The target is a thioredoxin-like fold domain-containing protein from a Thermoprotei archaeon: MHVLEIILPYDVDPELEEKYRRLKYMVKAEVKVVTVNYSTFKEYLEYIKEMYGGRRLVEYIYVDAEDLPVFILDGQVIVEGNYPEVYELLELLRYYGIRTRRKRQYVF

The starting binder is a nanobody, numbered sequentially along its chain: QVQLQESGGGLVQPGGSLRLSCAASGSDLDEYFTGWYRQPPGKQREWVATIVDEEPSDYADSVKGRFAISRDNAKNTVYLQMNDLKPEDTAVYYCNAFSIDEPSWGQGTQVTVSS

Co-folded model of the target and the binder:
């Protein structure tokens, strides 16, 4: 199963955080949303790199705290430094082969 | 635009039950993901339950086994059955409908669990 990790700054708007947490109902992937402060961000990135270590994709994760938010699909950074709208994120995930759950509003 | 109106809140003793209703107009609820949130006094709004088509409904750990979400498409209404209520369940309960657009919220219904 695919894993999307969404790393947000600790002071993110709670409504925006919840909007990303609801994404788990719209995609065929595990969605993990975490909030970090600058002291925990490097620890979390090291955890991700160890999780995906030995795979070619993870060796290209070069992100620092100024690049938040960060969206990581299966160990690959797919978005950094901005907050995509849900429809933009769904289109991007579909480009990476992630299936979406059917609702009439998702039919393109 | 879907419009949502909650009802069924009230004062109940610990261990009691209530059923909340969320009536929708302007659009069919089956075009949305729907759920319930609550805002306890002095706290941020927190997620309670989401109904997901063709899959078991999703619940916050604090309410699993006590609350049940359901939907009646013919009545365009979502329900939250709340059993074994505890003082900690005291909150304003909001129903919610979301898709890729911004969510729609009801005005809320107060649930108070007190001796």
């Amino acid at each position: 199963m695919h894993v999307l990790e969404i790393i947000l700054p600790y002071d993110v708007d709670p409504e925006l955080e919840e909007k990303y947490r609801r994404l788990k109902y719209m995609v065929k992937a595990e969605v993990k949303v975490v909030t970090v402060n600058y002291s925990t961000f490097k620890e979390y990135l090291e955890y991700i790199k160890e999780m995906y270590g030995g795979r070619r994709l993870v060796e290209y994760i070069y992100v620092d705290a100024e690049d938040l938010p960060v969206f990581i699909l299966d160990g690959q950074v797919i978005v950094e430094g901005n907050y995509p709208e849900v429809y933009e994120l769904l289109e991007l995930l579909r480009y990476y082969g992630i299936r979406t759950r059917r609702k009439r509003q998702y039919v393109f | 635009q879907v419009q949502l109106q909650e009802s069924g809140g009230g004062l109940v003793q610990p261990g009691g039950s209530l059923r909340l209703s969320c009536a929708a107009s302007g659009s069919d609820l089956d075009e949305y993901f729907t759920g319930w949130y609550r805002q306890p006094p002095g706290k941020q709004r927190e997620w309670v339950a989401t109904i997901v088509d063709e899959e078991p409904s999703d619940y916050a750990d604090s309410v699993k086994g006590r609350f049940a979400i359901s939907r009646d498409n013919a009545k365009n209404t979502v329900y939250l059955q709340m059993n074994d209520l505890k003082p900690e369940d005291t909150a304003v309960y909001y129903c919610n409908a979301f898709s890729i657009d911004e969510p729609s919220w009801g005005q809320g219904t107060q649930v108070t669990v007190s001796s």

The site spans the target's helical residues between Pro14 and Met26 and between Val86 and Leu90, along with a loop from Arg101 to Gln105. All structures and outcomes here are computed predictions, and real binding may differ. Each variant is built on the best design so far, called the template.

Q: The starting nanobody cannot be placed reliably on the target. What comes of aspartate in place of Ser99 and tyrosine in place of Asp101, both in CDR3?

A: The variant ranks better and becomes the template. Tyr101 rests against target Tyr87, while Asp99 grazes target Met26. The aromatic pairing may help settle the binder, though neither mutation is tested alone.

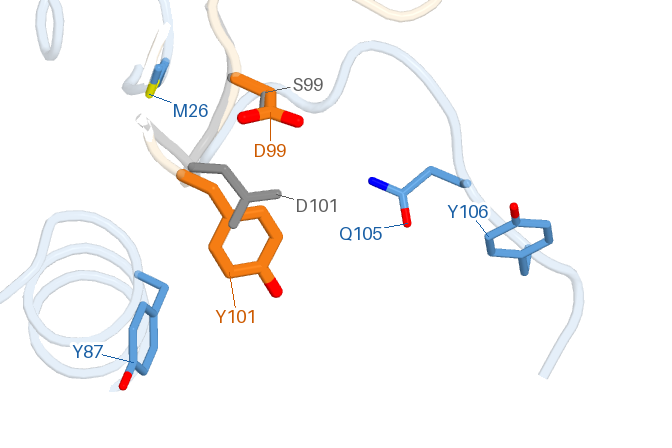
Mutations to Asp99 and Tyr101 near target Met26 and Tyr87, with old side chains gray, new ones orange and target residues blue. Only one of the repeated predictions is pictured each time, with dashes for its possible hydrogen bonds; the description keeps to bonds found in a majority of the models.

Q: In CDR1, Phe33 lies against target Tyr25, Met26 and Lys103, and in CDR3, Asn96 brushes target Arg22. How do valine in place of Phe33 and glutamate in place of Asn96 fare?

A: Predicted affinity decreases, and the binder's placement becomes uncertain. Valine may be too small to cover the same surface, but the glutamate could also be responsible.

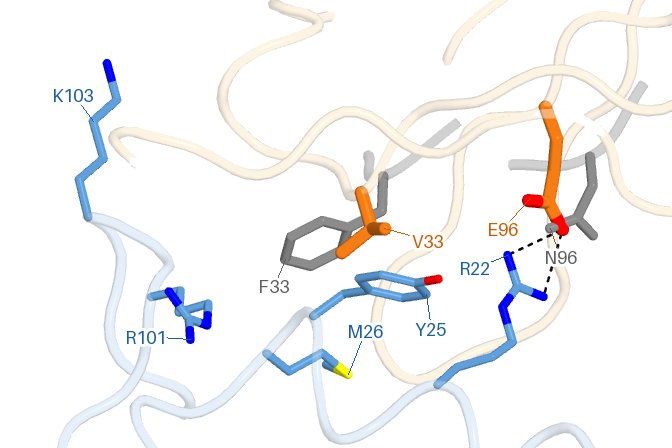
Mutations to Val33 and Glu96, with target Arg22, Tyr25, Met26 and Lys103.

Q: Glu54 in CDR2 has no stable partner, and Pro103 in CDR3 leans on target Arg22. What about tryptophan in place of Glu54 and isoleucine in place of Pro103?

A: This pair ranks worse. No dependable pose emerges, so contacts cannot explain the loss.

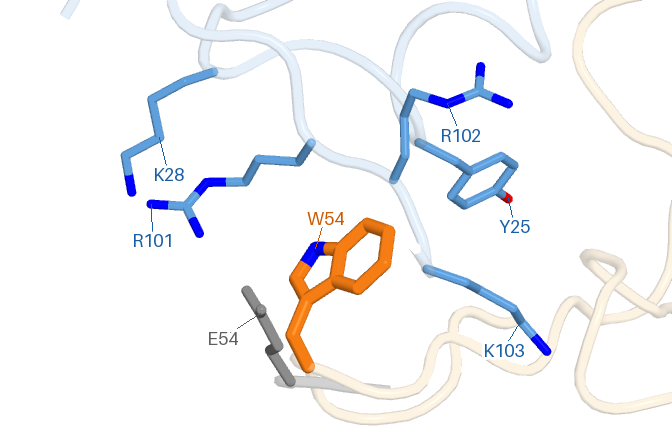
The mutation to Trp54, with target Tyr25, Lys28 and Arg101 to Lys103.

Q: Tyr32 in CDR1 grazes target Lys103, while Thr50 in CDR2 sits against target Tyr25 and hydrogen-bonds to it. What follows from glutamate in place of Tyr32 and methionine in place of Thr50?

A: Predicted affinity decreases sharply, with no reliable pose. Methionine is longer than threonine and lacks its hydroxyl, which may spoil the fit at target Tyr25, although Glu32 may contribute.

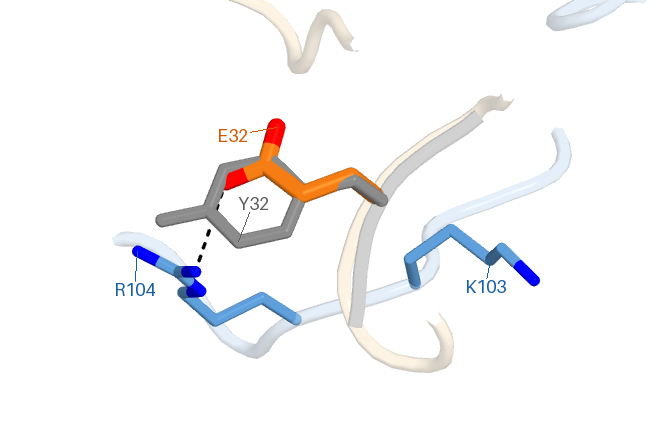
The mutation to Glu32, with target Lys103 and Arg104.

Q: Asp53 in CDR2 forms a salt bridge with target Lys103. What does proline in place of Asp53 do?

A: It ranks worse. Pro53 only skims target Arg102, and binder Phe33 loses its contact with target Lys103. On this template, those losses apparently outweigh the relief of separating binder Arg71 from that like-charged lysine.

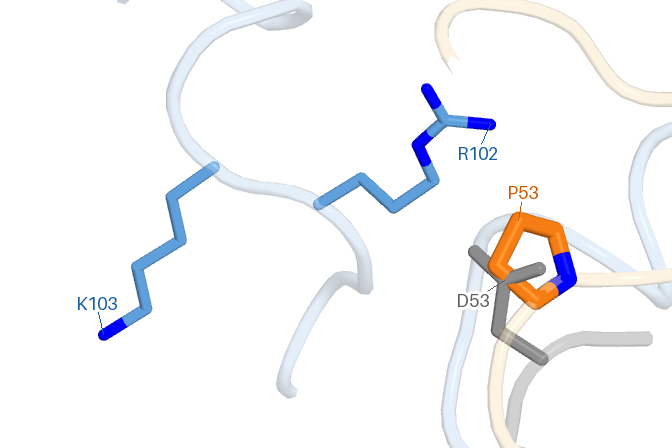
The mutation to Pro53, with target Arg102 and Lys103.

Q: Binder Pro103 still leans on target Arg22. How does aspartate in place of Pro103 compare?

A: Predicted affinity increases, and the mutation is kept. Asp103 forms a salt bridge with target Arg22, a charge pairing that probably explains the gain. Binder Asn96 also gains a hydrogen bond to that arginine, and binder Ile100 trades target Tyr87 for Met26.

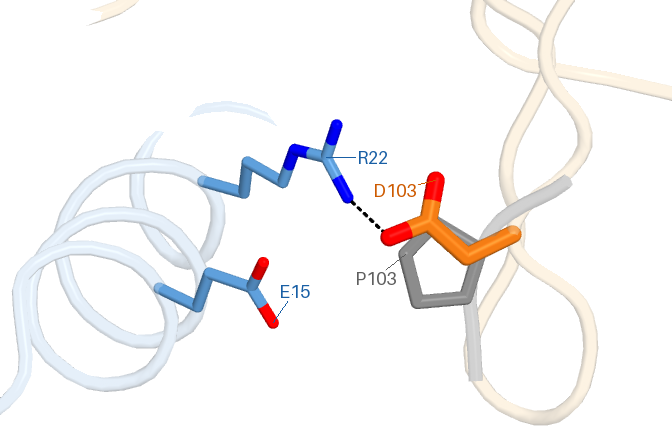
The mutation to Asp103, with target Glu15 and Arg22.

Q: Asn96 now hydrogen-bonds to target Arg22, and Ile100 in CDR3 nestles among target Met26, Val86 and Leu90. What happens with serine in place of Asn96 and alanine in place of Ile100?

A: The variant ranks better, and both mutations join the template. Ser96 keeps the hydrogen bond, while Ala100 lies against target Tyr87 and hydrogen-bonds to it backbone to backbone. Smaller side chains may let the loop approach more closely, though their separate effects are unknown.

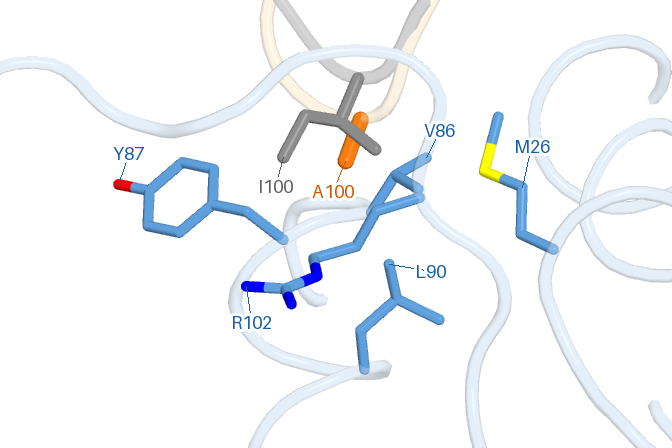
The mutation to Ala100, with target Met26, Val86, Tyr87 and Leu90.

Q: Asp58 in CDR2 makes a salt bridge with target Lys24 and both touches and hydrogen-bonds to target Tyr25. Ser96 bonds to target Arg22. What about serine in place of Asp58 and glutamine in place of Ser96?

A: The result ranks far worse. Ser58 keeps only the packing against target Tyr25, Gln96 scarcely reaches target Arg22, and binder Tyr37 loses its hydrogen bond to that arginine. Losing polar links at both spots is the likely cause.

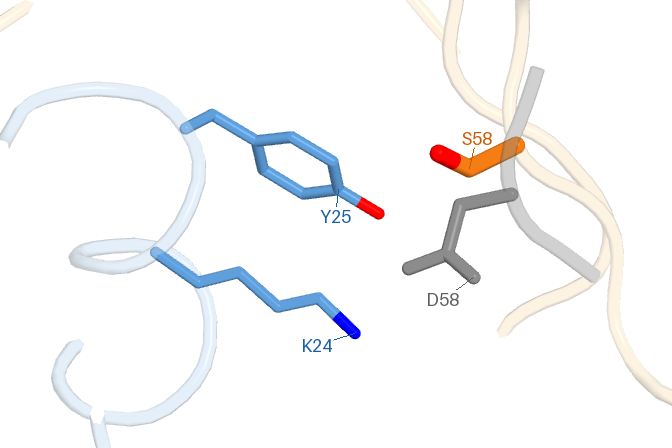
The mutation to Ser58, with target Lys24 and Tyr25.

Q: Asp99 now forms a salt bridge with target Arg104, and Ala100 holds the backbone of target Tyr87. How do glutamine in place of Asp99 and asparagine in place of Ala100 fare?

A: Predicted affinity decreases steeply. Gln99 just brushes target Met26 and Arg104, and Asn100 rests on target Tyr87 and Leu90. The salt bridge and backbone bond are both gone, and either loss could matter.

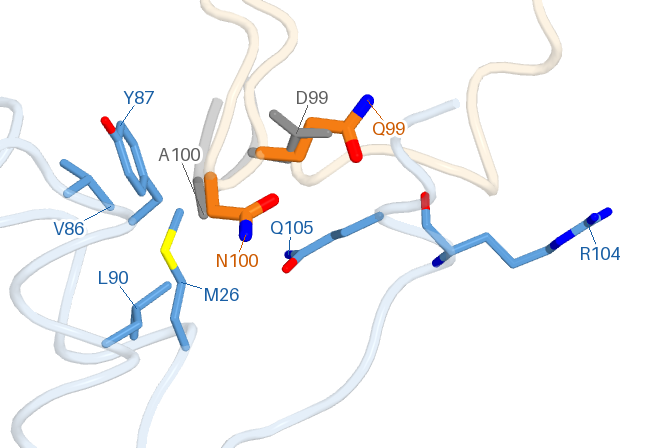
Mutations to Gln99 and Asn100, with target Met26, Tyr87, Leu90 and Arg104.

Q: Tyr32 now touches and hydrogen-bonds to target Arg104, as Thr50 does with target Tyr25. What comes of asparagine in place of Tyr32 and arginine in place of Thr50?

A: This variant ranks far worse and cannot be placed with confidence. Arginine may be too bulky for the space beside target Tyr25, though its effect is not isolated.

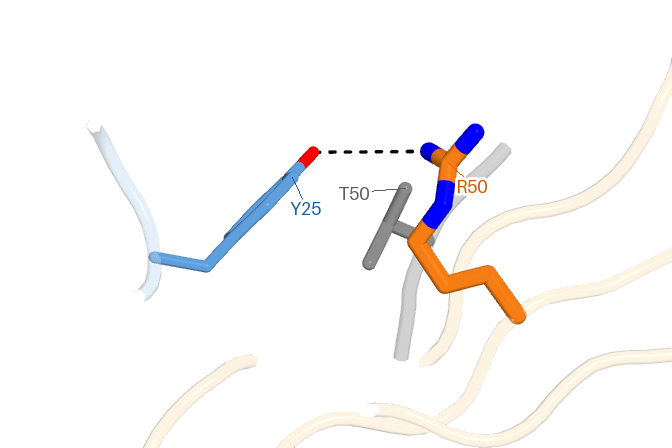
The mutation to Arg50, with target Tyr25.

Q: Asp58 engages target Lys24 and Tyr25. What does alanine in place of Asp58 do?

A: Predicted affinity decreases. Ala58 makes neither the salt bridge nor the hydrogen bond and hardly meets target Tyr25. As a lone mutation, it suggests that the carboxylate is useful here.

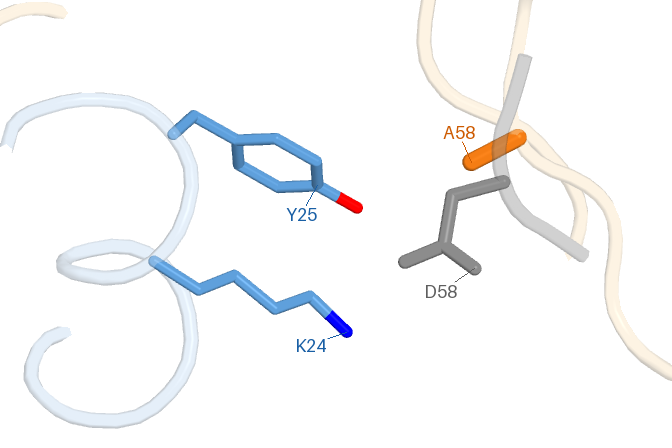
The mutation to Ala58, with target Lys24 and Tyr25.

Q: Glu31 in CDR1 lies against target Arg104. How does aspartate in place of Glu31 compare?

A: It ranks about the same, so the template keeps Glu31. Asp31 retains the contact and adds a salt bridge with target Arg104. The cost of shedding water may offset the new pairing.

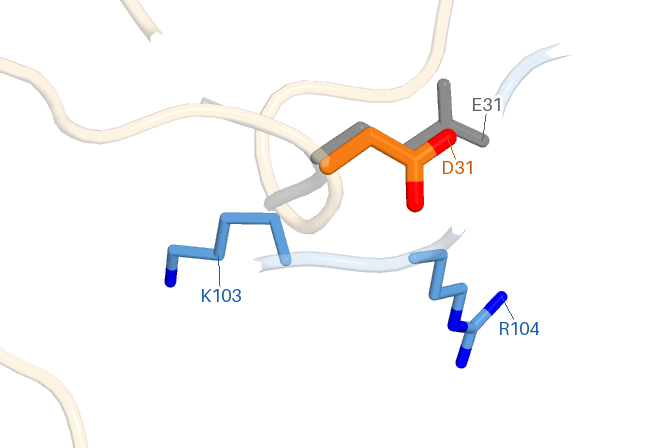
The mutation to Asp31, with target Lys103 and Arg104.

Q: Tyr32 rests on target Arg104 and hydrogen-bonds to it. What happens with glutamine in place of Tyr32?

A: Predicted affinity is essentially unchanged, and the template stays. Gln32 only grazes target Lys103 and Tyr106, so the old contacts seem dispensable. This hints that replacing Thr50 drove the earlier losses involving binder positions 32 and 50.

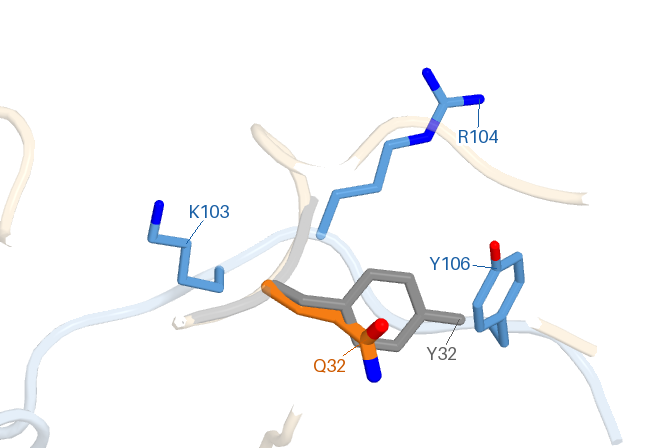
The mutation to Gln32, with target Lys103, Arg104 and Tyr106.

Q: Asp58 holds target Lys24 and Tyr25, while Phe98 in CDR3 covers target Arg22, Tyr25 and Met26. What about asparagine in place of Asp58 and glutamate in place of Phe98?

A: The pair ranks far worse, with no trustworthy pose. Asparagine lacks the charge for a salt bridge, and glutamate puts a charge where a nonpolar ring sat. Both plausibly hurt.

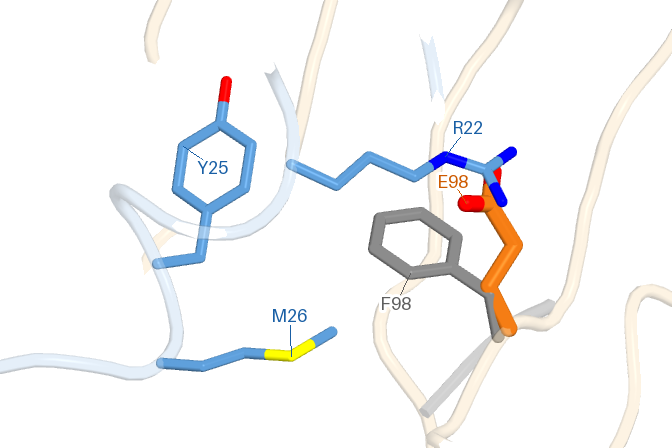
The mutation to Glu98, laid onto the template's pose, with target Arg22, Tyr25 and Met26.

Q: Leu29 in CDR1 has no lasting target contact, and Asp53 pairs with target Lys103. What follows from valine in place of Leu29 and proline in place of Asp53?

A: Predicted affinity increases, and both mutations are kept. Val29 has no steady partner, but Pro53 rests on target Arg104. Binder Phe33 and Tyr101 gain contacts with target Arg101 and Arg102, respectively. Since Pro53 alone ranked worse earlier, the intervening CDR3 mutations or Val29 may change how the target loop is accommodated.

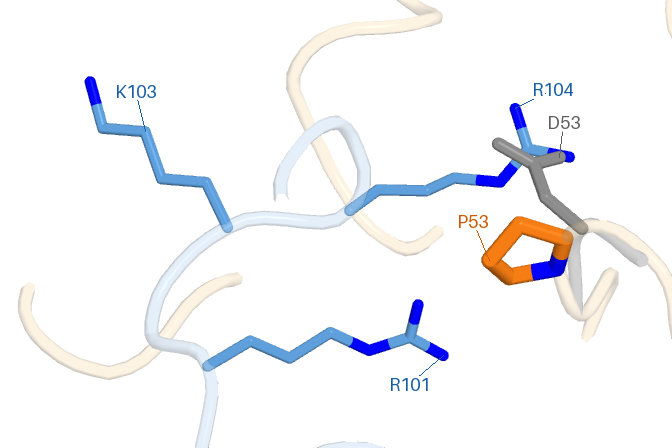
The mutation to Pro53, with target Arg101, Lys103 and Arg104.

Q: Phe33 now spans target Tyr25, Met26, Arg101, Lys103 and Arg104, and Asp58 still holds target Lys24 and Tyr25. How do leucine in place of Phe33 and tyrosine in place of Asp58 fare?

A: The variant ranks far worse, and the binder shifts. Leu33 meets target Arg22, Tyr25 and Met26 but misses the loop, while Tyr58 merely leans on target Tyr25. Framework Tyr37 loses contacts with target Glu18 and Arg22, and framework Arg45 loses its salt bridge with target Glu15. Either mutation could set off this wider disruption.

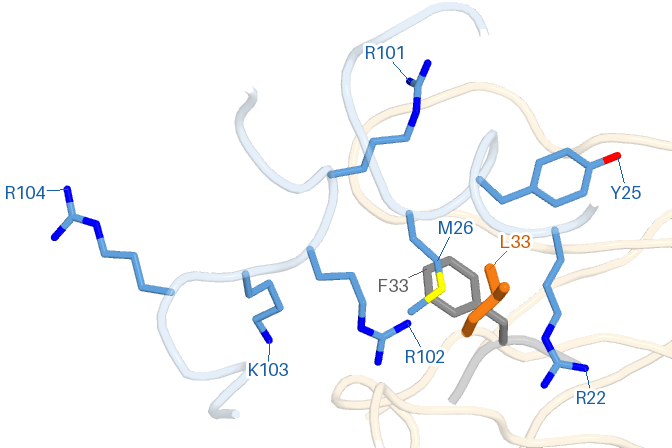
The mutation to Leu33, with target Arg22, Tyr25, Met26 and Arg101 to Arg104.

The best design overall ranks far better than the start and carries Val29, Pro53, Ser96, Asp99, Ala100, Tyr101 and Asp103: QVQLQESGGGLVQPGGSLRLSCAASGSDVDEYFTGWYRQPPGKQREWVATIVPEEPSDYADSVKGRFAISRDNAKNTVYLQMNDLKPEDTAVYYCSAFDAYEDSWGQGTQVTVSS

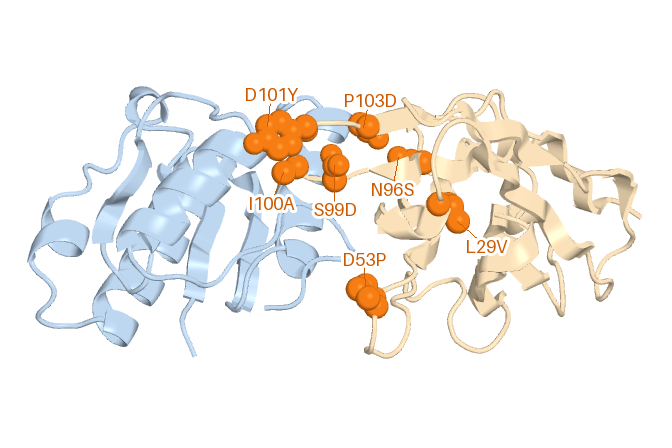
The whole final complex, with the target pale blue, the binder pale orange and side chains that differ from the start as orange spheres.

Against this target, the predictions favor an aromatic center ringed by polar partners. Binder Phe33 and Phe98 cover target Tyr25 and Met26, while the small hydroxyl-bearing Thr50 and Ser96 hydrogen-bond to target Tyr25 and Arg22, respectively. Aspartates at binder positions 58 and 103, facing target Lys24 and Arg22, have the most direct support because single mutations test them.

Around that center, the favored design uses a small Ala100 and an aromatic Tyr101 against target Tyr87 and Arg102, with framework Tyr37 and Arg45 holding target Glu18 and Glu15. Binder positions 31 and 32 tolerate some change, and the value of proline at 53 seems to depend on the surrounding sequence. The predictions disfavor removing the acid at binder position 58. On the weaker evidence of paired mutations, they also disfavor losing the rings at 33 and 98 or placing long side chains at 50 and 96.